Variants of a minibinder against a Marinilabiliaceae thiamine-binding protein domain

The target was a thiamine-binding protein domain-containing protein from Marinilabiliaceae: MDFLNKNKVNVAVQVLPVSKSKESYDLVDRAIEAIEKSGVKYVVTPFETVMEGQYDDLMKVVKEVQDVCYDSGAEKLMCYVKIQSVAHVDVTIDDKIAKYSE

The starting design was a 91-residue minibinder: GSLEKLSAEQAAFLFAMGPEEQLADAIQKLRATLSFLENSDDADKMEGLMEEYREAIAELEEALENGEDVDVEEVIERVKSLQRKFVRALQ

A model of the two together, with the target as the first chain:
């Protein structure tokens, strides 16, 4: 059963890229650009970028942000991933933001 | 277009994380980074930083265990500071 792809999930990703030639913030910016270009819904937070969508789509983006860091000059990388899913229910960023903003 | 950046307070709600869960998340991030440092070829050159990590983890774990009210913004800034030191140590 493809349980995780039946409903939208949230995936938070944070990369800590290390490079002798590039500043970490430049590589993080490239990772965020990759998320933007993927077309998934996302928000940037103080630690991480939270993405919303189908599990397989989001995990491809998780790989893409790491690929971009290495392609841009990273030599080492720490990547944190958090996943939130609920059986039979979409997990959405808008619902969470709406509760907080009221 | 991209979505607006969230404030730290708004970000806390994204994973239904109250102060206790945010503290646990911070501890896990520090533990993962400490493990990376300890397994690094240059670990012996980073002993001071690893001790900073261990001290921070111990303090945050004690706060979590005792149910202490913590200032989440201070915890976030402490973790971010240690993450910056992690990156610099591995450059």
């Amino acid at each position: 059963m493809d349980f995780l792809n039946k409903n939208k999930v949230n995936v938070a990703v944070q990369v800590l890229p290390v490079s002798k030639s590039k500043e970490s913030y430049d590589l993080v910016d490239r990772a965020i650009e990759a998320i933007e270009k993927s077309g998934v819904k996302y928000v940037v937070t103080p630690f991480e970028t939270v993405m919303e969508g189908q599990y397989d789509d989001l995990m491809k983006v998780v790989k893409e942000v790491q690929d971009v860091c290495y392609d841009s000059g990273a030599e080492k990388l720490m990547c944190y991933v958090k996943i939130q899913s609920v059986a039979h229910v979409d997990v959405t960023i808008d619902d969470k933001i709406a509760k907080y903003s009221e | 277009g991209s979505l607006e950046k969230l404030s730290a307070e708004q970000a806390a709600f994204l994973f239904a994380m109250g102060p206790e869960e945010q503290l646990a998340d911070a501890i896990q991030k520090l533990r993962a980074t400490l493990s990376f440092l300890e397994n690094s070829d240059d670990a012996d050159k980073m002993e001071g930083l690893m001790e900073e990590y261990r001290e921070a983890i111990a303090e945050l774990e004690e706060a979590l265990e005792n149910g202490e009210d913590v200032d989440v913004e201070e915890v976030i800034e402490r973790v971010k500071s240690l993450q910056r030191k992690f990156v610099r140590a591995l450059q």

The site centred on the target's β-strands, where hydrophobic L16, V50, M78 and Y80 lay among polar Q14, E48, K82 and Q84. It also took in a target loop carrying F47 and a C-terminal stretch bearing K96 and Y100. All structures and effects on binding were computed, not measured. Each variant carried mutations in the binder and was compared with the parent sequence, the best design up to that point.

1. E9F replaced a glutamate in the binder's first helix that rested against target Y100. Relative to the parent sequence, the mutation seemed to leave predicted complex formation unaffected. F9 made no lasting contact with the target, so placing an aromatic ring near a tyrosine was not enough to pair them. The mutation was not kept.

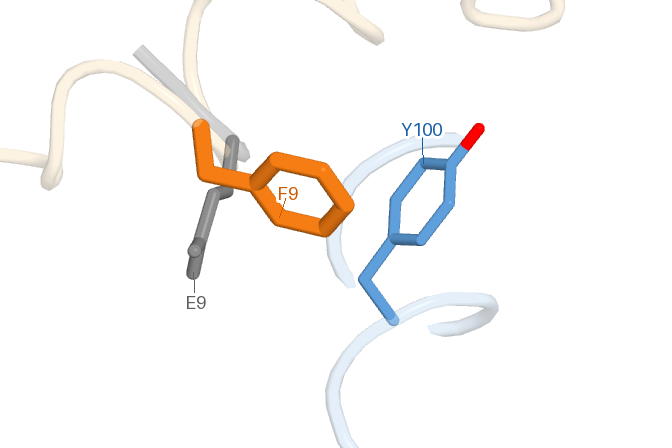
E9F beside target Y100, with the old side chain in gray, the new one in orange and the target in blue. The close-ups each come from a single predicted structure, whose polar contacts are dashed; the discussion ignores those that don't recur across predictions.

2. V79A and V87I altered the fourth helix, where V79 packed against target F47 and V87 grazed target L16, P17, V18 and S24. The variant was predicted to fall far short of the parent sequence and was dropped. It could not be placed reliably on the target. Alanine may have left a gap beside F47, or isoleucine may have crowded its neighbours.

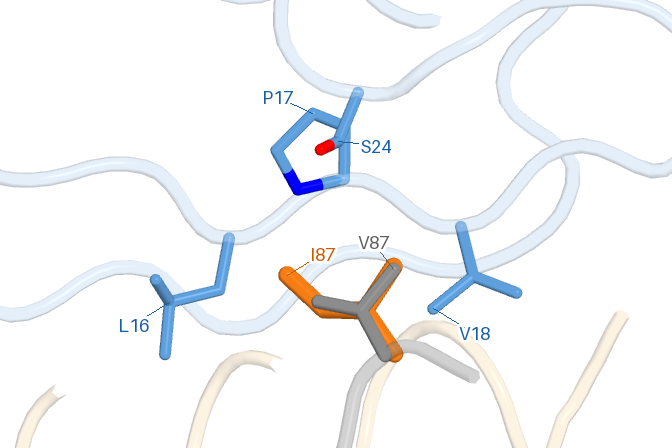
V87I with target L16, P17, V18 and S24.

3. Q10E put a negative charge on a first-helix position that touched target Y100. The computed outcome was no real change in binding, and the parent sequence stayed. E10 kept the contact, which probably depended more on the shape shared by glutamine and glutamate than on charge.

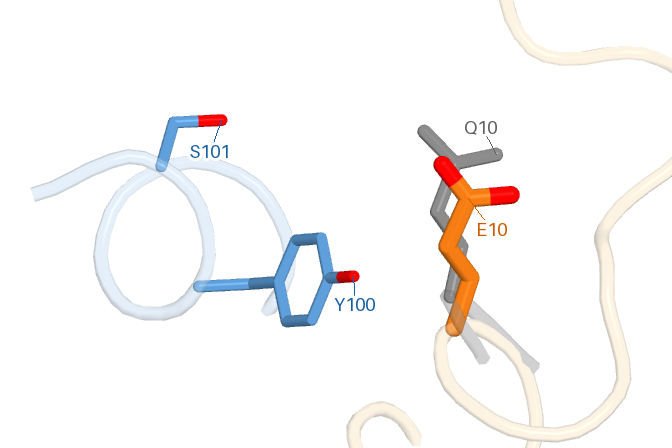
Q10E with target Y100 and S101.

4. L3S and K5Q changed the binder's N-terminal segment, where L3 lay against target Y42 and V43, and K5 brushed target V44. The pair left the binder about equally potent in the prediction and was not kept. Neither new residue held a contact, while binder L14 gained one with target I97. The original side chains appeared dispensable.

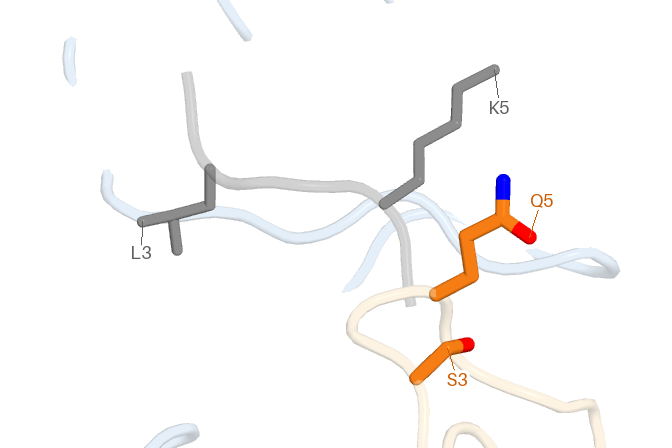
L3S and K5Q, with the parent binder superimposed on the new pose and no target residue near enough to draw.

5. F15G and I76V trimmed two hydrophobic residues. F15, in a loop, had covered target N10, A12, V50, K82, I83 and Q84, while I76 had met target F47. Modelled complex formation seemed unaffected, and the parent sequence stayed. V76 still reached F47, but G15 only skimmed target E48 and V50. The binder shifted, losing the contacts of its Q10 and A11 with target Y100 and T45. The contacts did not explain why so much lost packing cost so little.

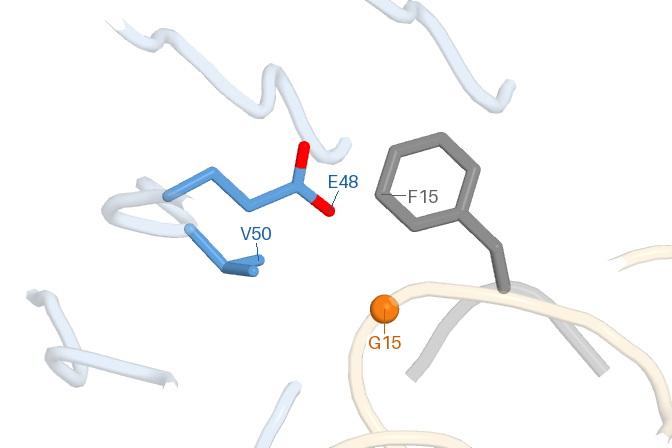
F15G near target E48 and V50, with the parent binder superimposed on the new pose.

6. F13L exchanged a first-helix ring that leaned on target Y100 for a branched aliphatic side chain. The variant was predicted to perform like the parent sequence and was set aside. L13 also packed against Y100, suggesting that this contact did not require an aromatic partner.

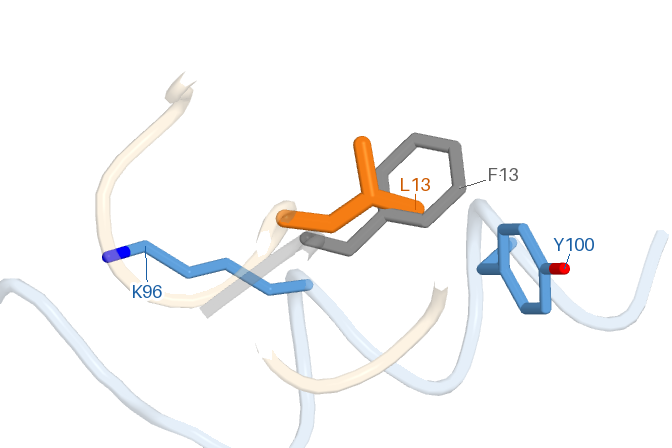
F13L with target K96 and Y100.

7. K80R and F86W enlarged two fourth-helix residues. K80 had lain against target F47, and F86 against target L16 and M78. The predicted outcome was a loss of binding, so neither was kept. No dependable pose emerged. Tryptophan may have been too bulky, or arginine a poor fit beside F47, but their effects could not be separated.

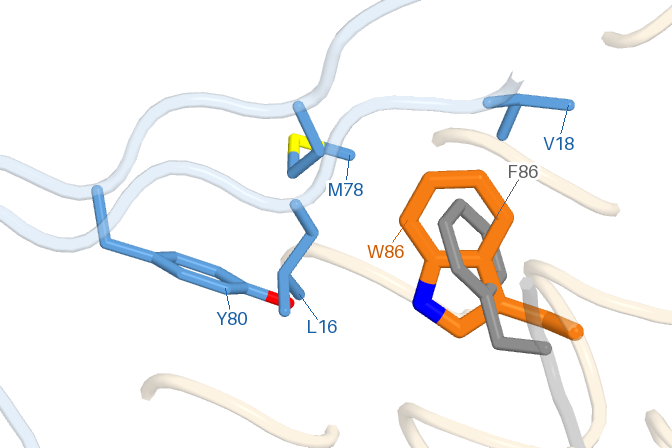
F86W with target L16, V18, M78 and Y80.

8. L3A shortened the leucine that touched target Y42 and V43. The resulting binder was expected to be about as potent as the parent sequence, which was retained. A3 made only glancing contact with Y42. As with serine at this position, the leucine's packing seemed to matter little.

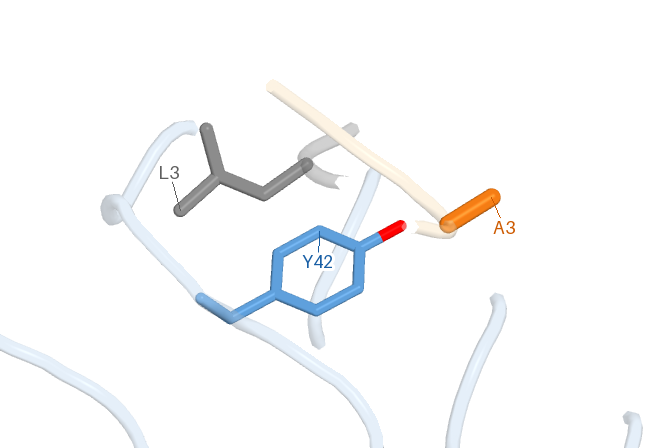
L3A near target Y42, with the parent binder superimposed on the new pose.

9. F13Y added a hydroxyl to the ring beside target Y100. Relative to the parent sequence, it seemed to make no difference to computed complex formation, and F13 stayed. Y13 preserved the contact. Since phenylalanine, leucine and tyrosine all served, a sizeable nonpolar surface was probably sufficient here.

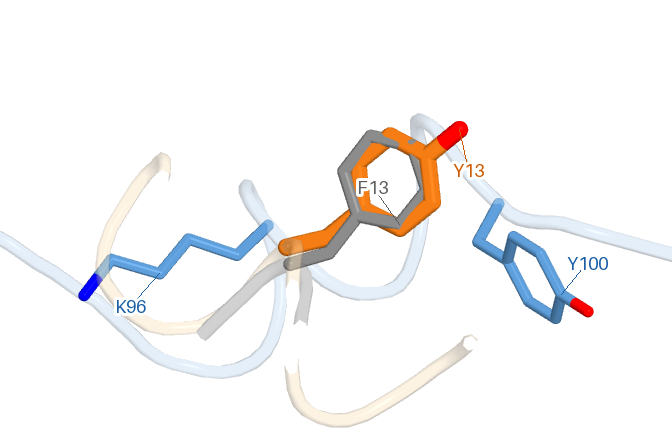
F13Y with target K96 and Y100.

10. L6V and L90K changed opposite ends of the binder. L6 had lightly touched target V43, V44 and P46, and L90 had packed against target V18. The variant was predicted to underperform the parent sequence by a wide margin and was dropped. Its placement was uncertain. A charged lysine would plausibly suit the nonpolar V18 poorly, although L6V could also have contributed.

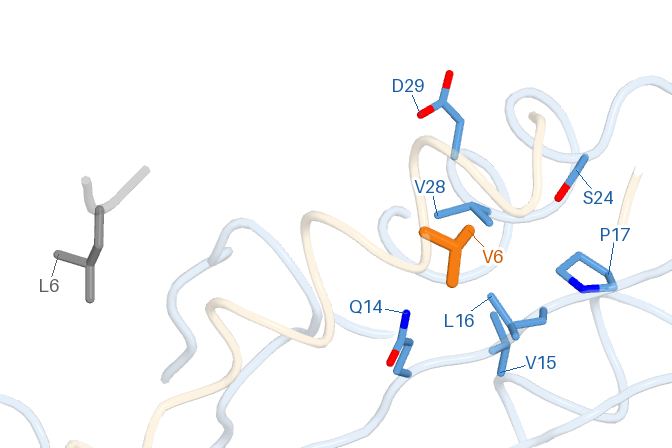
L6V, with the variant superimposed on the parent's pose and target residues including Q14, L16, P17 and S24.

11. T33R and K80Y replaced a second-helix threonine that hydrogen-bonded to target Y80 and the binder lysine next to target F47. The outcome was a loss of predicted binding, and both were discarded. The modelled complex was too uncertain to assign contacts. Arginine may not have fitted the space of a small threonine, or tyrosine may have been a poor substitute for the flexible lysine.

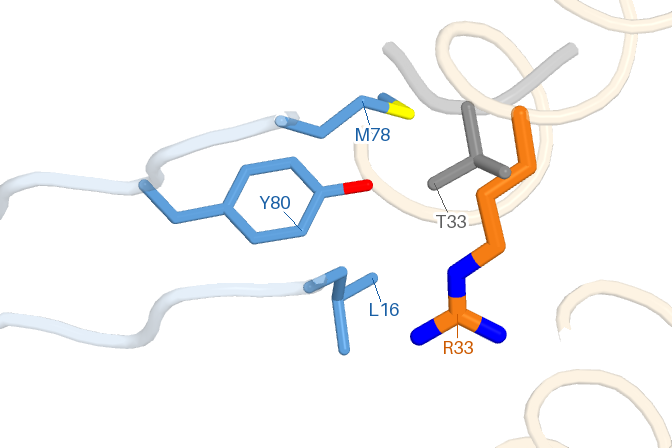
T33R with target L16, M78 and Y80.

12. A16D and S40D introduced acidic side chains into two binder loops. A16 had just reached target Q84, and S40 had no stable contact. Together they were predicted to make the binder more potent, and this variant became the parent sequence. D16 formed a hydrogen bond to target Q84 and a salt bridge with target K96, while D40 paired with target K76. Matching these lysines with opposite charges probably helped, though neither mutation was tested alone.

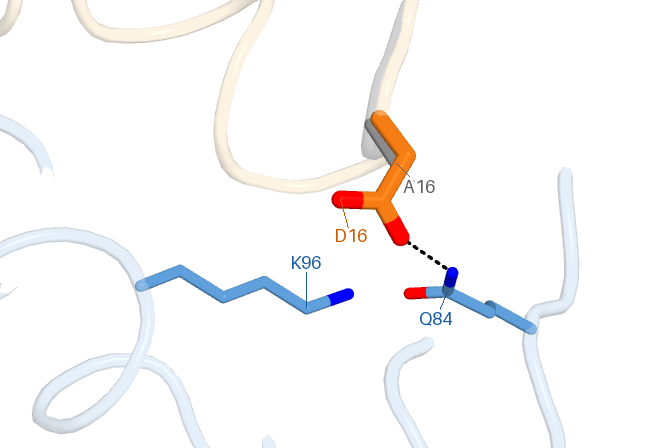
A16D with target Q84 and K96.

13. S2A removed a hydroxyl from an N-terminal residue with no persistent target contact. Relative to the new parent sequence, predicted complex formation seemed unchanged, and the mutation was not kept. A2 likewise stayed clear of the target, which probably explained the lack of effect.

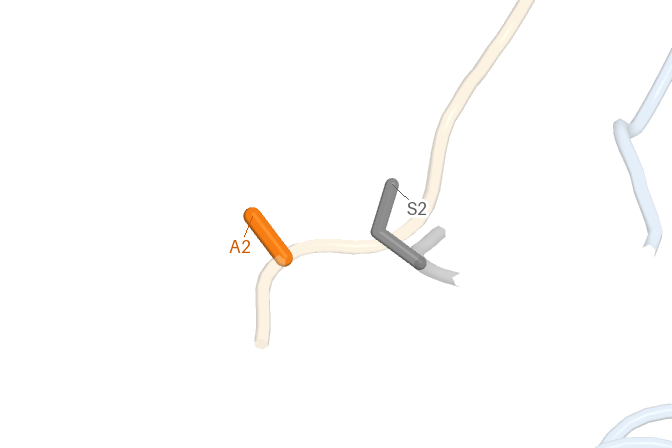
S2A, with the parent binder superimposed on the new pose and no target residue near enough to draw.

14. F15H and D40N changed the ring lying on target A12, V50, K82 and Q84, and the aspartate paired with target K76. In the prediction, the variant underperformed the parent sequence, which stayed. H15 hydrogen-bonded to target E48 in place of the earlier packing, and N40 lost the salt bridge. Binder L6 left target I97, and binder K29 came close to the like-charged target K82. Either mutation could have been responsible, and the earlier tolerance of G15 argued against blaming lost packing alone.

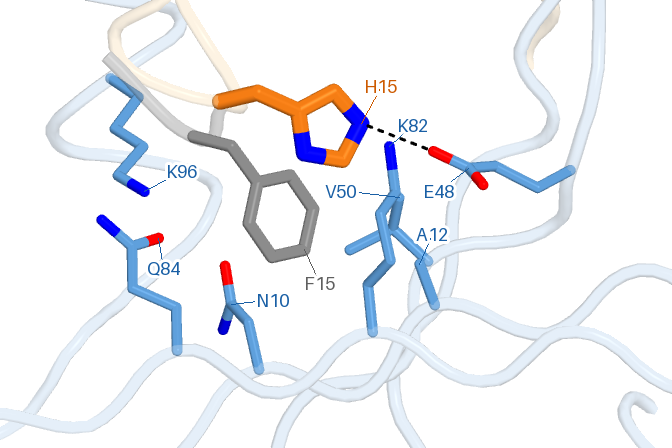
F15H with target residues including A12, E48, V50, K82 and Q84.

15. K80E reversed the charge of the binder lysine resting on target F47. The computed outcome was weaker binding, so K80 was retained. E80 still touched F47, but binder D16, K29 and Q91 lost contacts with target K96, F47 and S19, respectively, and K29 approached target K82. New packing by binder F15 and F36 evidently did not compensate. Repulsion from target E48, next in sequence to F47, may have unsettled the interface.

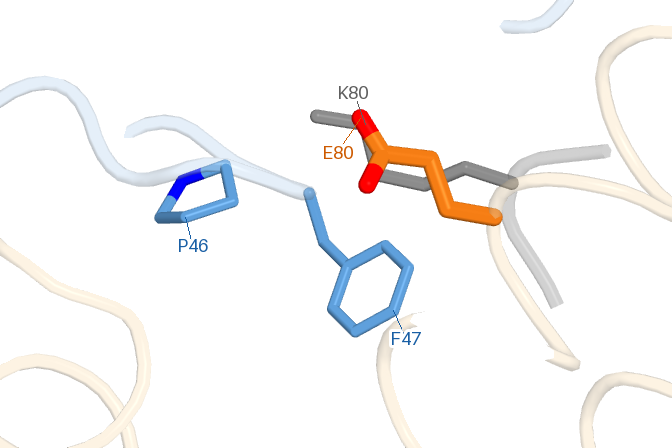
K80E with target P46 and F47.

16. F36W enlarged a second-helix ring that sat against target L77 and M78. The mutation was predicted to render the binder far more potent, and it joined the parent sequence. W36 spanned target K76, L77 and M78, while binder F13, F15 and M17 gained packing with target K96, I83 and K82, respectively. The hydrogen bonds from binder L14 to target K96 and binder T33 to target Y80 disappeared, as did the salt bridge of binder D40. The broader indole probably improved the fit enough to outweigh those polar contacts.

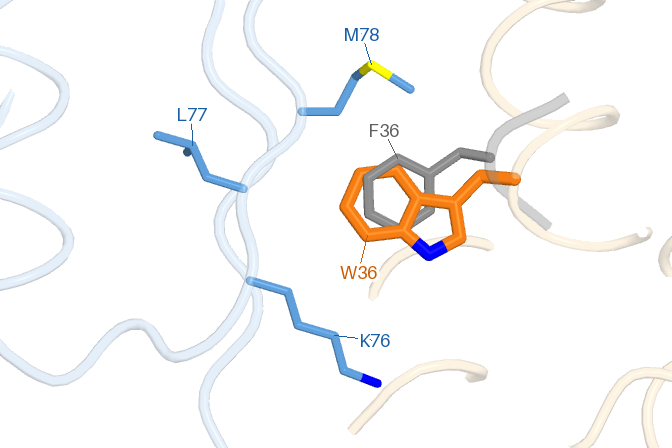
F36W with target K76, L77 and M78.

17. L14Y replaced a loop leucine nestled among target V50, I93 and K96. Relative to the parent sequence, it seemed to disfavor modelled complex formation and was dropped. Y14 kept those neighbours and added a hydrogen bond to target N10 and a backbone one to K96. However, binder F15 lost its packing with target N10, K82 and I83. The larger side chain may have displaced its neighbour, at a cost the new bonds did not repay.

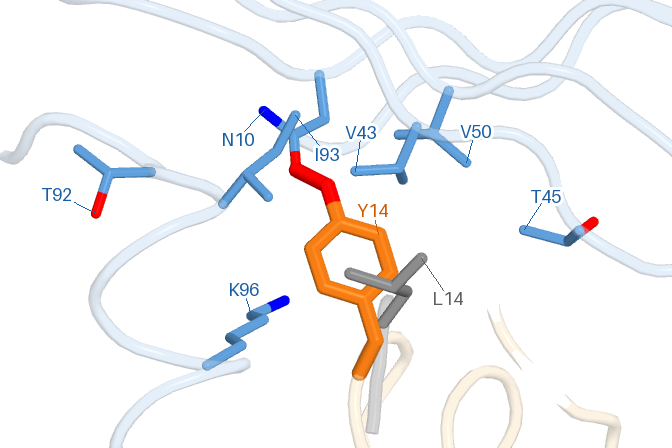
L14Y with target residues including N10, V50, I93 and K96.

18. Y53H changed a third-helix residue that had no lasting contact with the target. The variant was predicted to outperform the parent sequence and replaced it. H53 also stayed off the target, but binder L3, A32 and I76 gained packing with target V44, M78 and P46, respectively. An adjustment among the binder's helices was a possible cause, though no direct contact explained the gain.

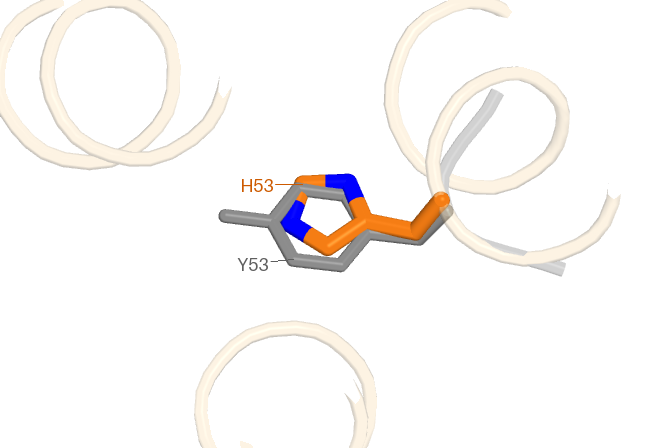
Y53H, with no target residue near enough to draw.

The best design carried A16D, F36W, S40D and Y53H. It had a confidently modelled interface and ranked far above the starting design in predicted binding.

Its sequence was: GSLEKLSAEQAAFLFDMGPEEQLADAIQKLRATLSWLENDDDADKMEGLMEEHREAIAELEEALENGEDVDVEEVIERVKSLQRKFVRALQ

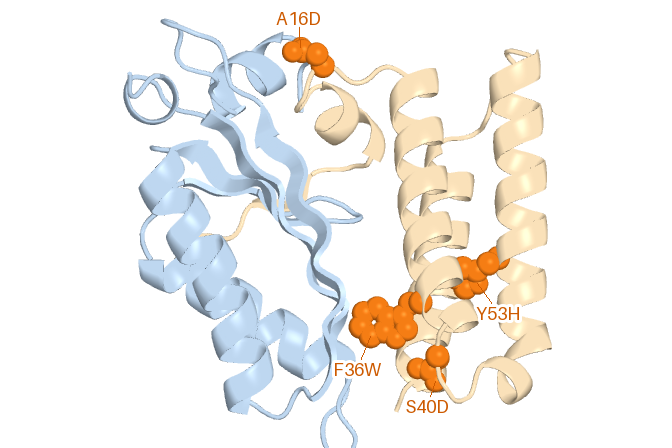
The final complex, with the target in pale blue, the binder in pale orange and the mutated side chains as orange spheres.

For this target, the predictions favored broad hydrophobic packing supported by complementary charges. The clearest preference was for tryptophan at binder position 36, across target K76, L77 and M78. Aspartates at binder positions 16 and 40 were favored as a pair, though only D16 kept its contacts, with target Q84 and K96, in the final complex. Leucine was preferred to tyrosine at binder position 14, lysine to glutamate at 80, and, away from the interface, histidine to tyrosine at 53.

The binder's fourth helix supplied much of the remaining modelled interface, with I76, V79 and K80 around target F47, and F86, V87 and L90 over target L16 and V18. Binder D25 and K29 formed salt bridges with target K82 and E48, binder Q83 hydrogen-bonded to target Q14, and the backbone of binder E4 and L6 paired with target V44, although none of these contacts was tested alone. Binder F15 packed widely but was not shown to be essential, and binder positions 2, 3, 5, 9, 10 and 13 tolerated the mutations tried without benefit. The predictions argued against an acid at binder position 80 and against gaining hydrogen bonds at the expense of neighbouring packing. Less directly, the paired mutations warned against resizing or charging the nonpolar residues at binder positions 79, 86, 87 and 90.